The target is an integron gene cassette protein from Paenibacillaceae. Its binding site combines several strands with neighbouring loops and parts of helices, and the binder is a nanobody. Every structure and outcome here is a computed prediction, and none comes from an experiment.

Target sequence: MDNSPTTEQQIAQWMVAQIREVGTLKQEDAIAYVRSTYGEQYVFISEHGHVSLEKEIKKAFRKLHGGRIAWDRDGFLWAWT

Starting nanobody: QVQLVESGGALVQPGGSLRLSCAASGFTFPILLSRWYRQAPGKEREWVAGINIRYNYISYEDSVEGRFTISRDDARNTVYLQMNSLKPEDTAVYYCTKATRDPDTGELENYWGQGTQVTVSS

Predicted structure:
């Protein structure tokens, strides 16, 4: 059985690795990396113009970090806790 | 009761130096991030520098890197911003923030000081 990670899981793995190494990751930096490396389909733009990562990426990301990473809505970043 | 007290803002000449302090008290959860922001008249508030407390990882906005240095004194529960080679464009109200984890949402909750005015002019 092939258990290779999906693209969303690969992106989530990259995010956790970045945050583990540096302690934080700005959302804008993650979006820029994902857009350039994987494509626009992995970026979501709300009706109000807010840009975020696609839902399945965020789901995989939460599963991988298990609560060790937290969102900072004032800084628009994730931080290792 | 959570309190953040910034101090050290002053009027200085270009090329001068200041050290800002941010003393914290009343926190019941561990402080995870300490950051400095600034806001000049008519501009949006911008991030200046920050430290991830656990990792002791420090980062700076490009325009201040090499001139500003963040440091910490854990015994006094205080974070500092040493500002050297000050320029007129550094004129702003400087705010200290500290983040703790909100146990209900799992997100970071930020606390802000009242700000300290830094003015750089001849």
């Amino acid at each position: 059985m092939d258990n290779s990670p999906t693209t969303e899981q690969q992106i989530a793995q990259w995010m956790v690795a970045q945050i583990r190494e540096v302690g934080t990751l700005k959302q804008e930096d993650a979006i820029a990396y994902v857009r350039s490396t994987y494509g626009e389909q992995y970026v979501f733009i709300s009706e109000h113009g807010h840009v975020s990562l696609e839902k399945e990426i965020k789901k995989a990301f939460r599963k991988l970090h298990g609560g060790r990473i937290a969102w900072d809505r004032d800084g628009f970043l994730w931080a290792w806790t | 009761q959570v309190q953040l007290v910034e101090s050290g803002g002053a009027l200085v000449q270009p090329g001068g130096s200041l050290r800002l302090s941010c003393a914290a008290s009343g926190f019941t959860f561990p402080i995870l991030l300490s950051r400095w922001y600034r806001q000049a008249p008519g501009k949006e508030r911008e991030w200046v520098a920050g430290i991830n407390i656990r990792y002791n990882y420090i980062s700076y906005e490009d325009s201040v890197e090499g001139r500003f240095t963040i440091s910490r004194d854990d015994a006094r529960n205080t974070v500092y911003l040493q500002m050297n080679s000050l320029k007129p464009e550094d004129t702003a109200v400087y705010y200290c923030t500290k983040a703790t984890r909100d146990p209900d949402t799992g997100e970071l909750e930020n606390y802000w000081g009242q700000g300290t005015q830094v003015t750089v002019s001849s």

Numbering is sequential along each chain, without an antibody scheme. At the start, the nanobody's CDR1 loop lies against target Ala79 and Thr81, CDR2 sits around target Gly23, and CDR3 runs along the target strand from Ala70 to Asp72. Each mutant is made from the best design so far and compared with it, and its swaps are kept only if the prediction improves.

Q: Binder Asn52, in CDR2, hydrogen-bonds to the backbone of target Gly23. What does N52Y do?

A: Predicted affinity is lower, and the mutant cannot be placed reliably on the target. A bulky ring probably cannot reproduce the small amide's close approach to the backbone.

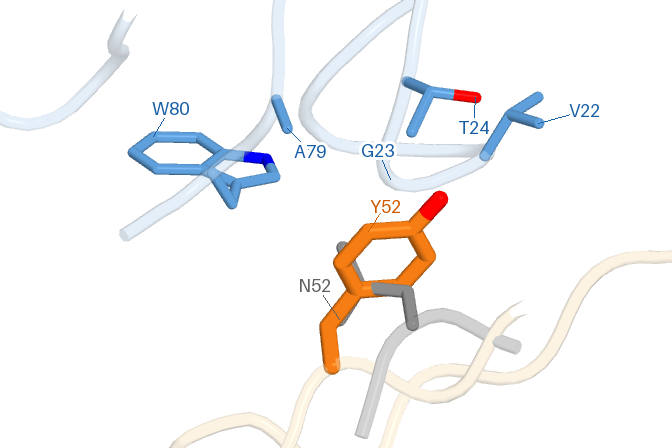
N52Y, with the old side chain gray, the new one orange, and target Val22, Gly23, Thr24, Ala79 and Trp80 blue. Here and below, any dashes link polar atoms that lie close in one sampled model; the description keeps to bonds found in a majority of the models.

Q: Binder Arg54, also in CDR2, only grazes target Trp80 and Thr81. How does R54T fare?

A: It is a poorer predicted binder, with an uncertain position. Such light contact does not readily explain the loss.

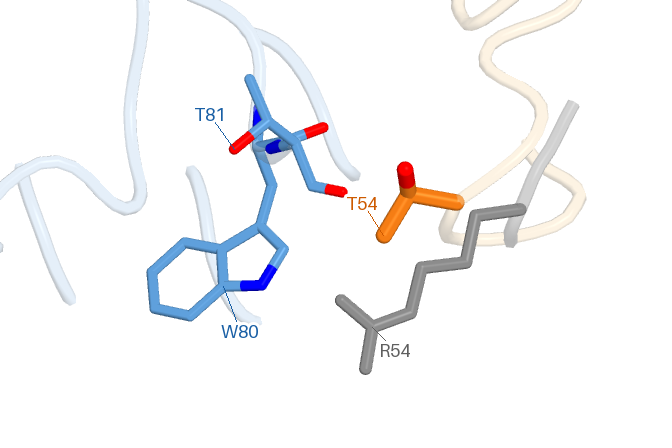
R54T, overlaid on the earlier pose, beside target Trp80 and Thr81.

Q: In CDR3, binder Ala99 just reaches target Asp72. What happens with A99N?

A: The swap lowers predicted affinity and leaves the binding geometry unclear. There may be little room here for a larger, polar side chain.

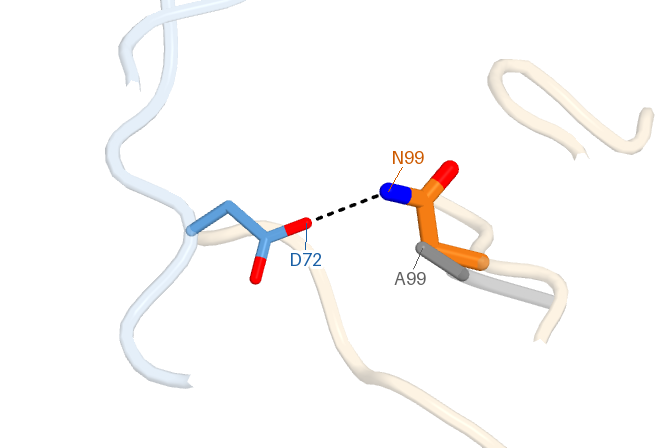
A99N beside target Asp72.

Q: Binder Ser34 and Glu109 make no steady contact, Asn52 bonds to target Gly23, and binder Tyr55 rests on target Gly23 and Trp80. What about S34T/N52M/Y55T/E109Y?

A: This mutant is a poorer predicted binder, with no dependable pose. Losing the CDR2 amide and ring is a plausible cause, though the swaps cannot be judged separately.

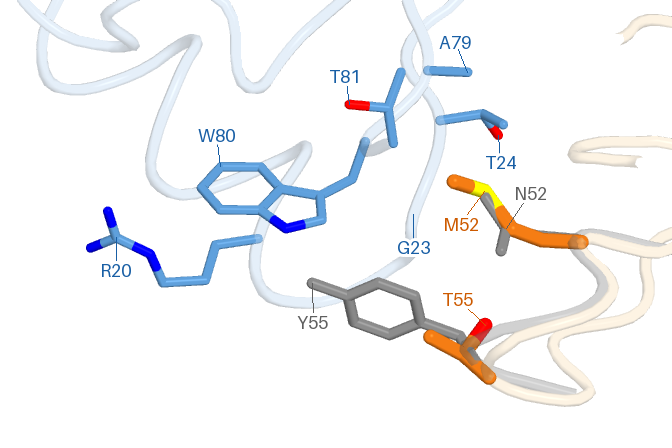
N52M/Y55T, overlaid on the earlier pose, near target Arg20, Gly23, Thr24 and Trp80.

Q: Binder Asp104, in CDR3, has no lasting contact with the target. Does D104A matter?

A: It gives a better predicted binder and is kept. Ala104 makes no steady contact either, but binder Tyr55 gains packing against target Arg20 and Glu21, while binder Leu33 loosens from target Ala79. The benefit seems indirect, perhaps arising from loop shape or charge.

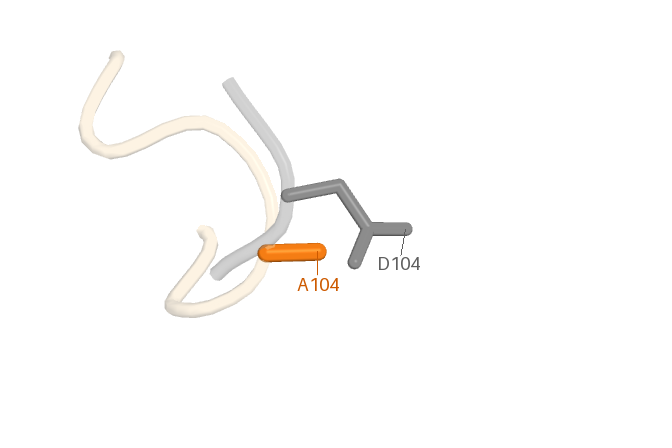
D104A, with no target residue close enough to draw.

Q: Binder Glu107, in CDR3, lies against target Trp71 and forms a salt bridge with target Arg73. What follows from E107V?

A: Predicted affinity is lower, and the new contacts cannot be trusted. Valine is probably too short to reach across both target side chains.

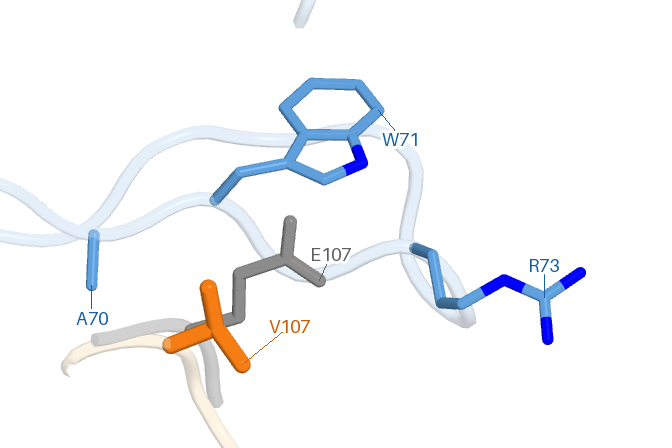
E107V beside target Ala70, Trp71 and Arg73.

Q: Binder Arg101, in CDR3, hydrogen-bonds to the backbone of target Gly67 and leans on target Thr81. How does R101S compare?

A: A poorer predicted binder results, without a settled pose. Serine can form hydrogen bonds but likely lacks the reach for this one.

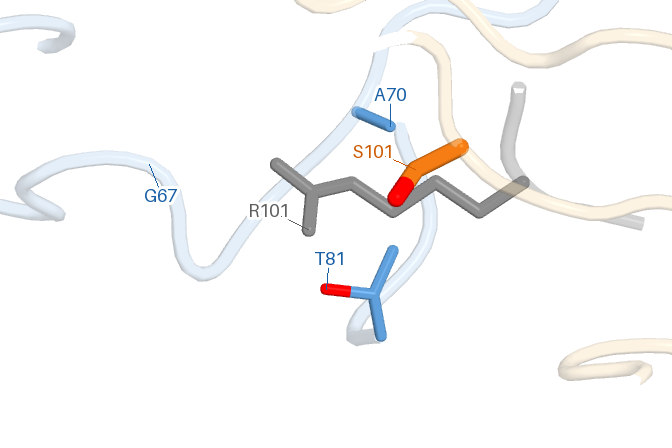
R101S beside target Gly67, Ala70 and Thr81.

Q: Binder Tyr55 now covers target Arg20 through Gly23 and bonds to the Arg20 backbone. Binder Thr100 has no steady partner, and Arg101 spans target Gly67 and Thr81. What does Y55S/T100V/R101L do?

A: Predicted affinity is far lower, and placement is unreliable. The mutant probably weakens the hold of CDR2 and CDR3 together.

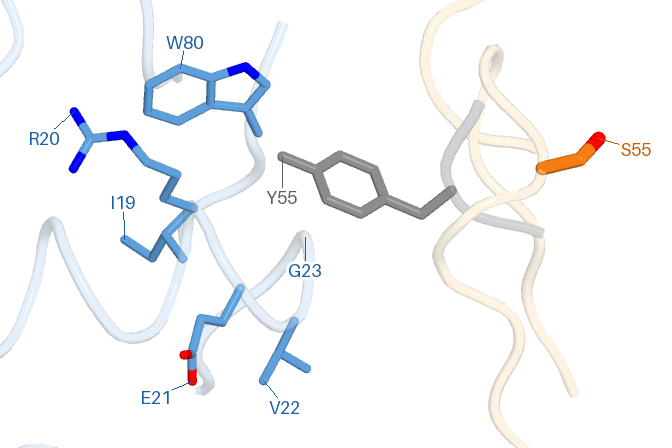
Y55S beside target Ile19 through Gly23 and Trp80.

Q: In CDR1, binder Leu33 brushes the target strands and Arg35 forms a salt bridge with target Asp72. Binder Tyr57 touches target Val22, and binder Leu108 lies along target Ala70 to Asp72. What about L33R/R35H/Y57I/L108E?

A: It is a far poorer predicted binder, with no clear pose. Replacing leucines with charged residues against the strands may be costly, since buried charges must give up water, but no swap is isolated.

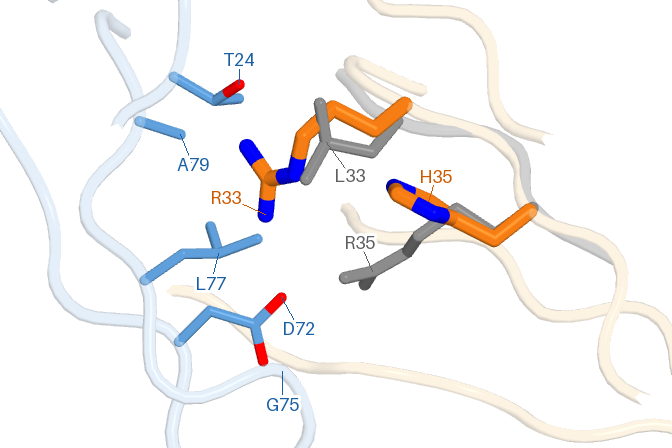
L33R/R35H, overlaid on the earlier pose, near target Thr24, Asp72, Leu77 and Ala79.

Q: Binder Gly106, in CDR3, makes only glancing contact with target Ala70. What comes of G106D?

A: Predicted affinity is higher, and the swap joins D104A in the best design so far. Asp106 packs against target Arg62 and forms a salt bridge with it, while its backbone bonds to that of target Trp71. These gains likely outweigh a lost hydrogen bond between binder Asn110 and target Asp74.

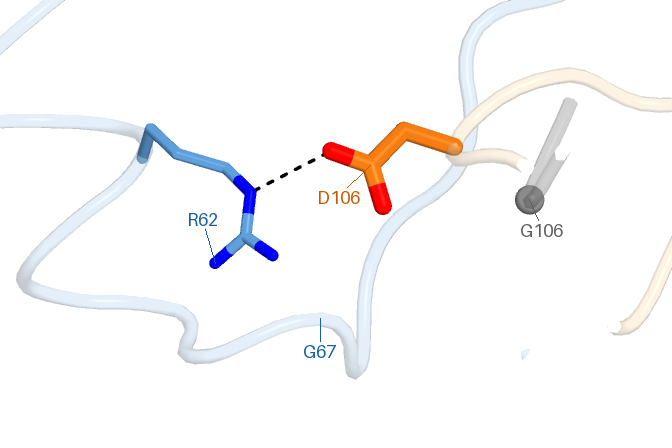
G106D beside target Arg62 and Gly67.

Q: Binder Leu32, Asn52 and Asp106 meet target Thr81, Gly23 and Arg62 respectively, while binder Asn110 contacts target Asp72 and Asp74. How does L32Y/N52Y/D106I/N110H fare?

A: This is a much poorer predicted binder, and its orientation is uncertain. N52Y is already unfavorable alone, and removing the charge that pairs with target Arg62 probably adds to the cost.

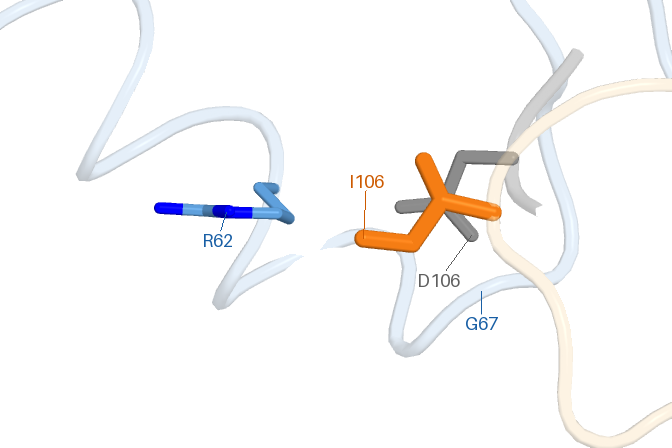
D106I beside target Arg62 and Gly67.

Q: Binder Leu33 skims the target strands, while Asn52 and Tyr55 bond to the target backbone at Gly23 and Arg20. What happens with L33V/N52P/Y55M?

A: Predicted affinity is far lower, with no trustworthy pose. Proline cannot donate asparagine's hydrogen bond and may distort CDR2, though the other swaps could contribute.

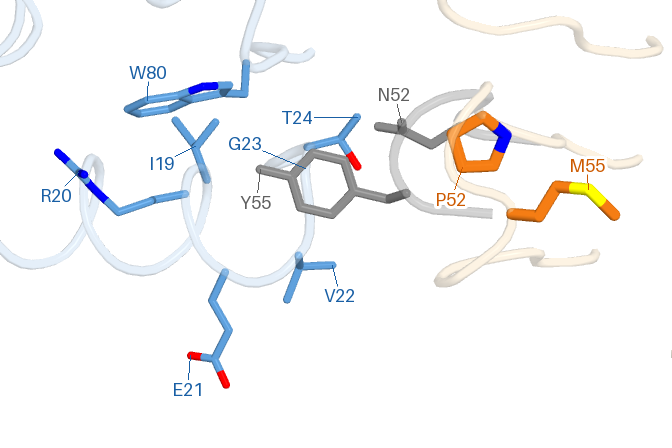
N52P/Y55M, overlaid on the earlier pose, near target Ile19 through Thr24 and Trp80.

Q: Late in CDR3, binder Asn110 hydrogen-bonds to target Asp72 and rests against target Asp74. What does N110P do?

A: The mutant is a far poorer predicted binder and cannot be positioned confidently. Proline offers these acidic residues no hydrogen-bond donor, and its rigid ring may also bend the loop.

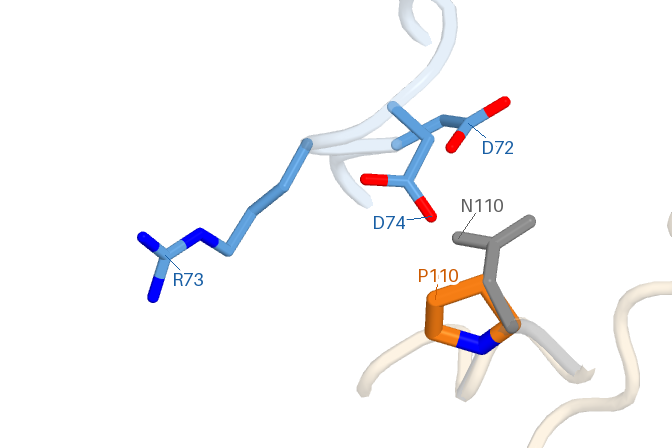
N110P, overlaid on the earlier pose, beside target Asp72, Arg73 and Asp74.

Q: Binder Arg35 pairs with target Asp72, and binder Tyr57 touches target Val22. Binder Leu108 sits on target Ala70 and Asp72. How does R35S/Y57V/L108H compare?

A: Its predicted affinity is much lower, and its contacts are unresolved. A polar histidine ring may fit badly where leucine meets the strand, but the cause could be shared.

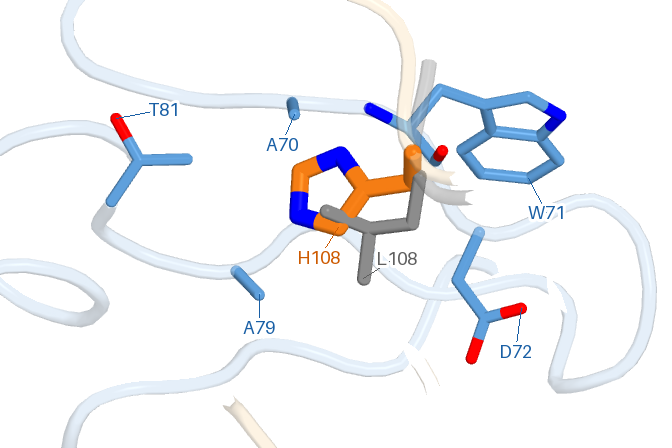
L108H, overlaid on the earlier pose, near target Ala70, Trp71, Asp72 and Ala79.

Q: Besides packing against target Ala70 and Asp72, binder Leu108 bonds backbone to backbone with target Trp71. What about L108V alone?

A: It is a far poorer predicted binder, lacking a reliable pose. Hydrophobicity is apparently not enough. Valine is shorter and branches next to the backbone, so it may fail to fill leucine's space.

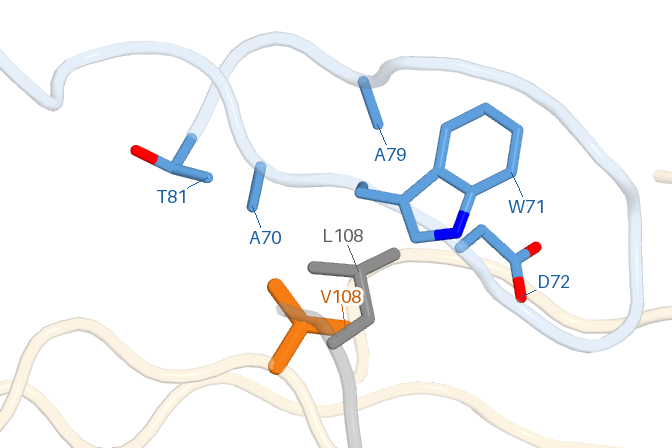
L108V, overlaid on the earlier pose, near target Ala70, Trp71, Asp72 and Ala79.

Q: Binder Arg101 now lies across target Ala70 and Thr81 while bonding to the backbone of target Gly67. What follows from R101F?

A: Predicted affinity is lower. Phe101 keeps the packing but loses the hydrogen bond, and binder Leu32 no longer packs against target Thr81. The ring seems to replace only the nonpolar part of arginine's role.

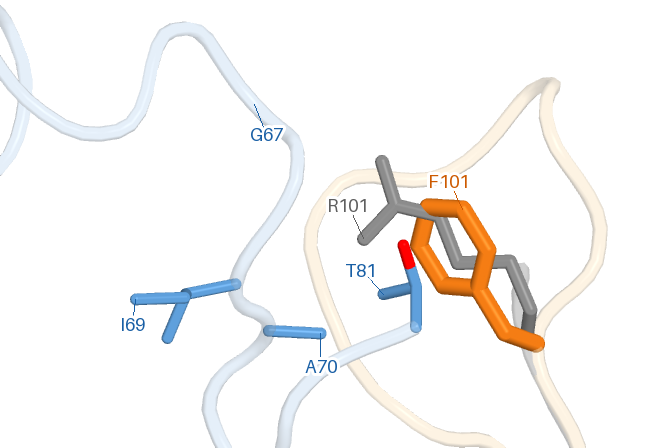
R101F beside target Gly67, Ile69, Ala70 and Thr81.

Q: With binder Arg101 making those same contacts, how does R101L fare?

A: This one is a far poorer predicted binder, with an uncertain pose. Serine, phenylalanine and leucine all fall short, suggesting that the position needs both length and a donor at the tip. The contacts do not explain why leucine costs so much.

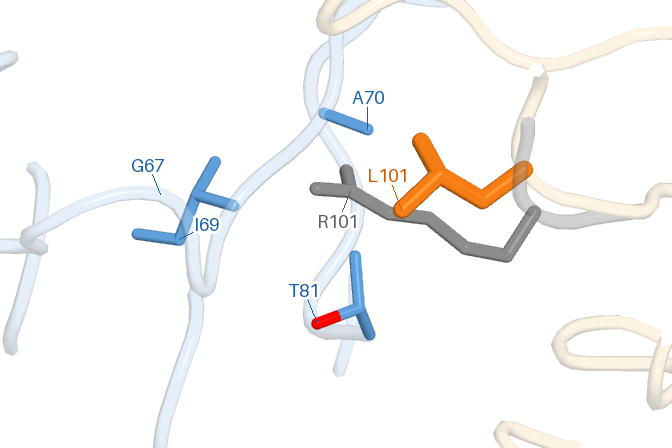
R101L beside target Gly67, Ile69, Ala70 and Thr81.

Q: Binder Arg35 pairs with target Asp72, and binder Tyr55 covers target Arg20 through Gly23. Binder Tyr57 and Glu107 touch target Val22 and Trp71 respectively. What does R35S/Y55R/Y57F/E107Y do?

A: Predicted affinity is higher, and all four swaps are carried forward. Ser35 has no steady contact, so the old salt bridge is dispensable in this combination. Arg55 keeps the bond to the target Arg20 backbone and leans on target Trp80, Phe57 meets target Glu21 and Val22, and Tyr107 spans target Trp71 and Arg73.

In the binder's framework, Tyr37 now packs against target Asp74 and Gly75, moving its hydrogen bond from the backbone of the former to that of the latter. Target Asp74 also loses its packing with binder Asn110 and its bond to binder Trp112. Broader aromatic packing may explain the gain, but no single swap can be credited.

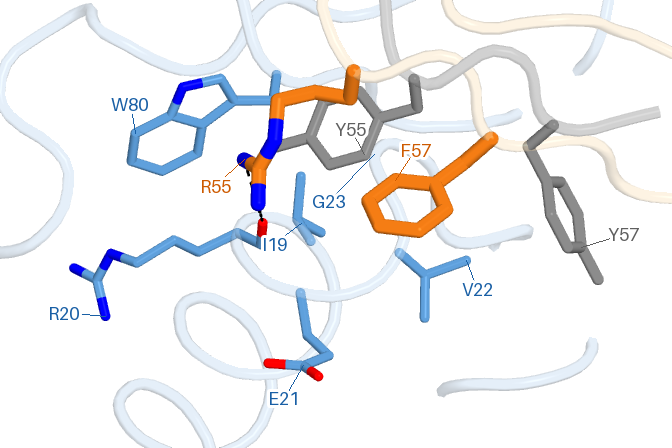
Y55R/Y57F beside target Ile19 through Gly23 and Trp80.

Q: Binder Leu32 rests on target Thr81, binder Arg55 contacts target Arg20 and Trp80, and binder Phe57 lies on target Glu21 and Val22. What happens with L32I/R55Y/F57Y?

A: The mutant is a better predicted binder and is kept. Ile32 only skims target Ala79 to Thr81, and Tyr57 packs on target Val22 alone. Tyr55 covers target Arg20 through Gly23 and Trp80, retaining the backbone bond.

Elsewhere, binder Leu33 settles against target Asp72 and Ala79, and binder Arg101 gains a hydrogen bond to target Thr81. Binder Asn52 and Arg54 lose bonds to the target backbone at Trp80 and Thr81. The wider coverage by Tyr55 and the shift in CDR1 packing may both help, although their effects are not separated.

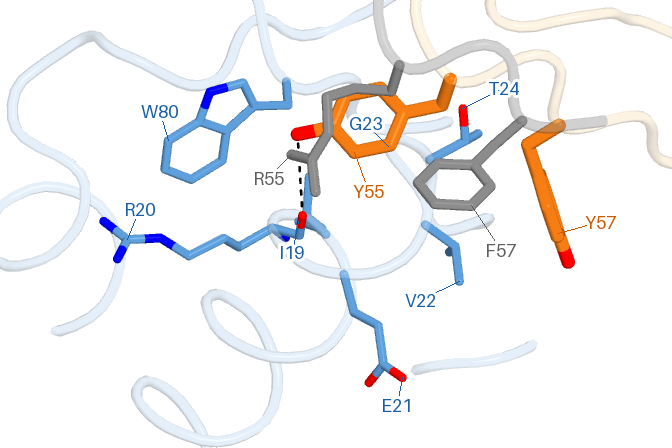
R55Y/F57Y beside target Ile19 through Thr24 and Trp80.

This last mutant is the best overall, differing from the start by L32I/R35S/D104A/G106D/E107Y. It is a far better predicted binder than the starting nanobody, and its interface is modelled with moderate confidence.

Final sequence: QVQLVESGGALVQPGGSLRLSCAASGFTFPIILSSWYRQAPGKEREWVAGINIRYNYISYEDSVEGRFTISRDDARNTVYLQMNSLKPEDTAVYYCTKATRDPATDYLENYWGQGTQVTVSS

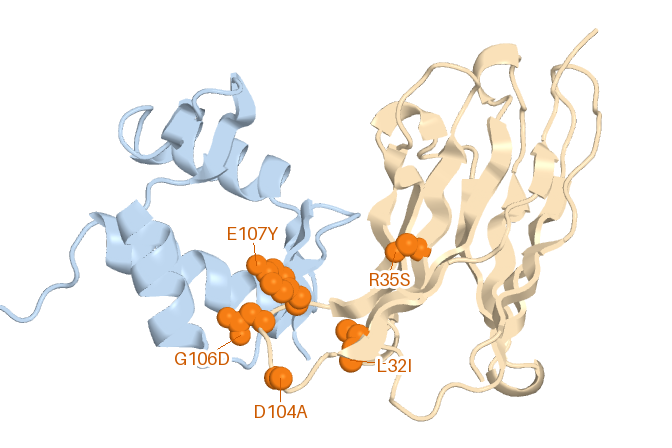
The final complex, with the target pale blue, the binder pale orange and the side chains that differ from the start as orange spheres.

The predictions favor a CDR3 that pairs its backbone with target Trp71 and fits the surrounding surface closely. On the binder, that means leucine at 108 against the strand, arginine at 101 to reach target Gly67, aspartate at 106 facing target Arg62, and a donor such as asparagine at 110 for target Asp72 and Asp74. Alanine is preferred to aspartate at 104, and a large side chain such as tyrosine at 107 appears to suit target Trp71 and Arg73.

In CDR2, they favor a small amide at 52 for the target Gly23 backbone, arginine over threonine at 54, and, on the evidence of combined swaps, aromatic rings at 55 and 57 over the end of the target helix. Framework residues complete the modelled interface, with binder Tyr37, Arg45 and Trp112 around target Asp74 and binder Trp47 on target Lys26. The binder swaps that the predictions disfavor are a bulky ring at 52, asparagine at 99, valine at 107 or 108, proline at 110, and any tested replacement for the long, hydrogen-bonding arginine at 101.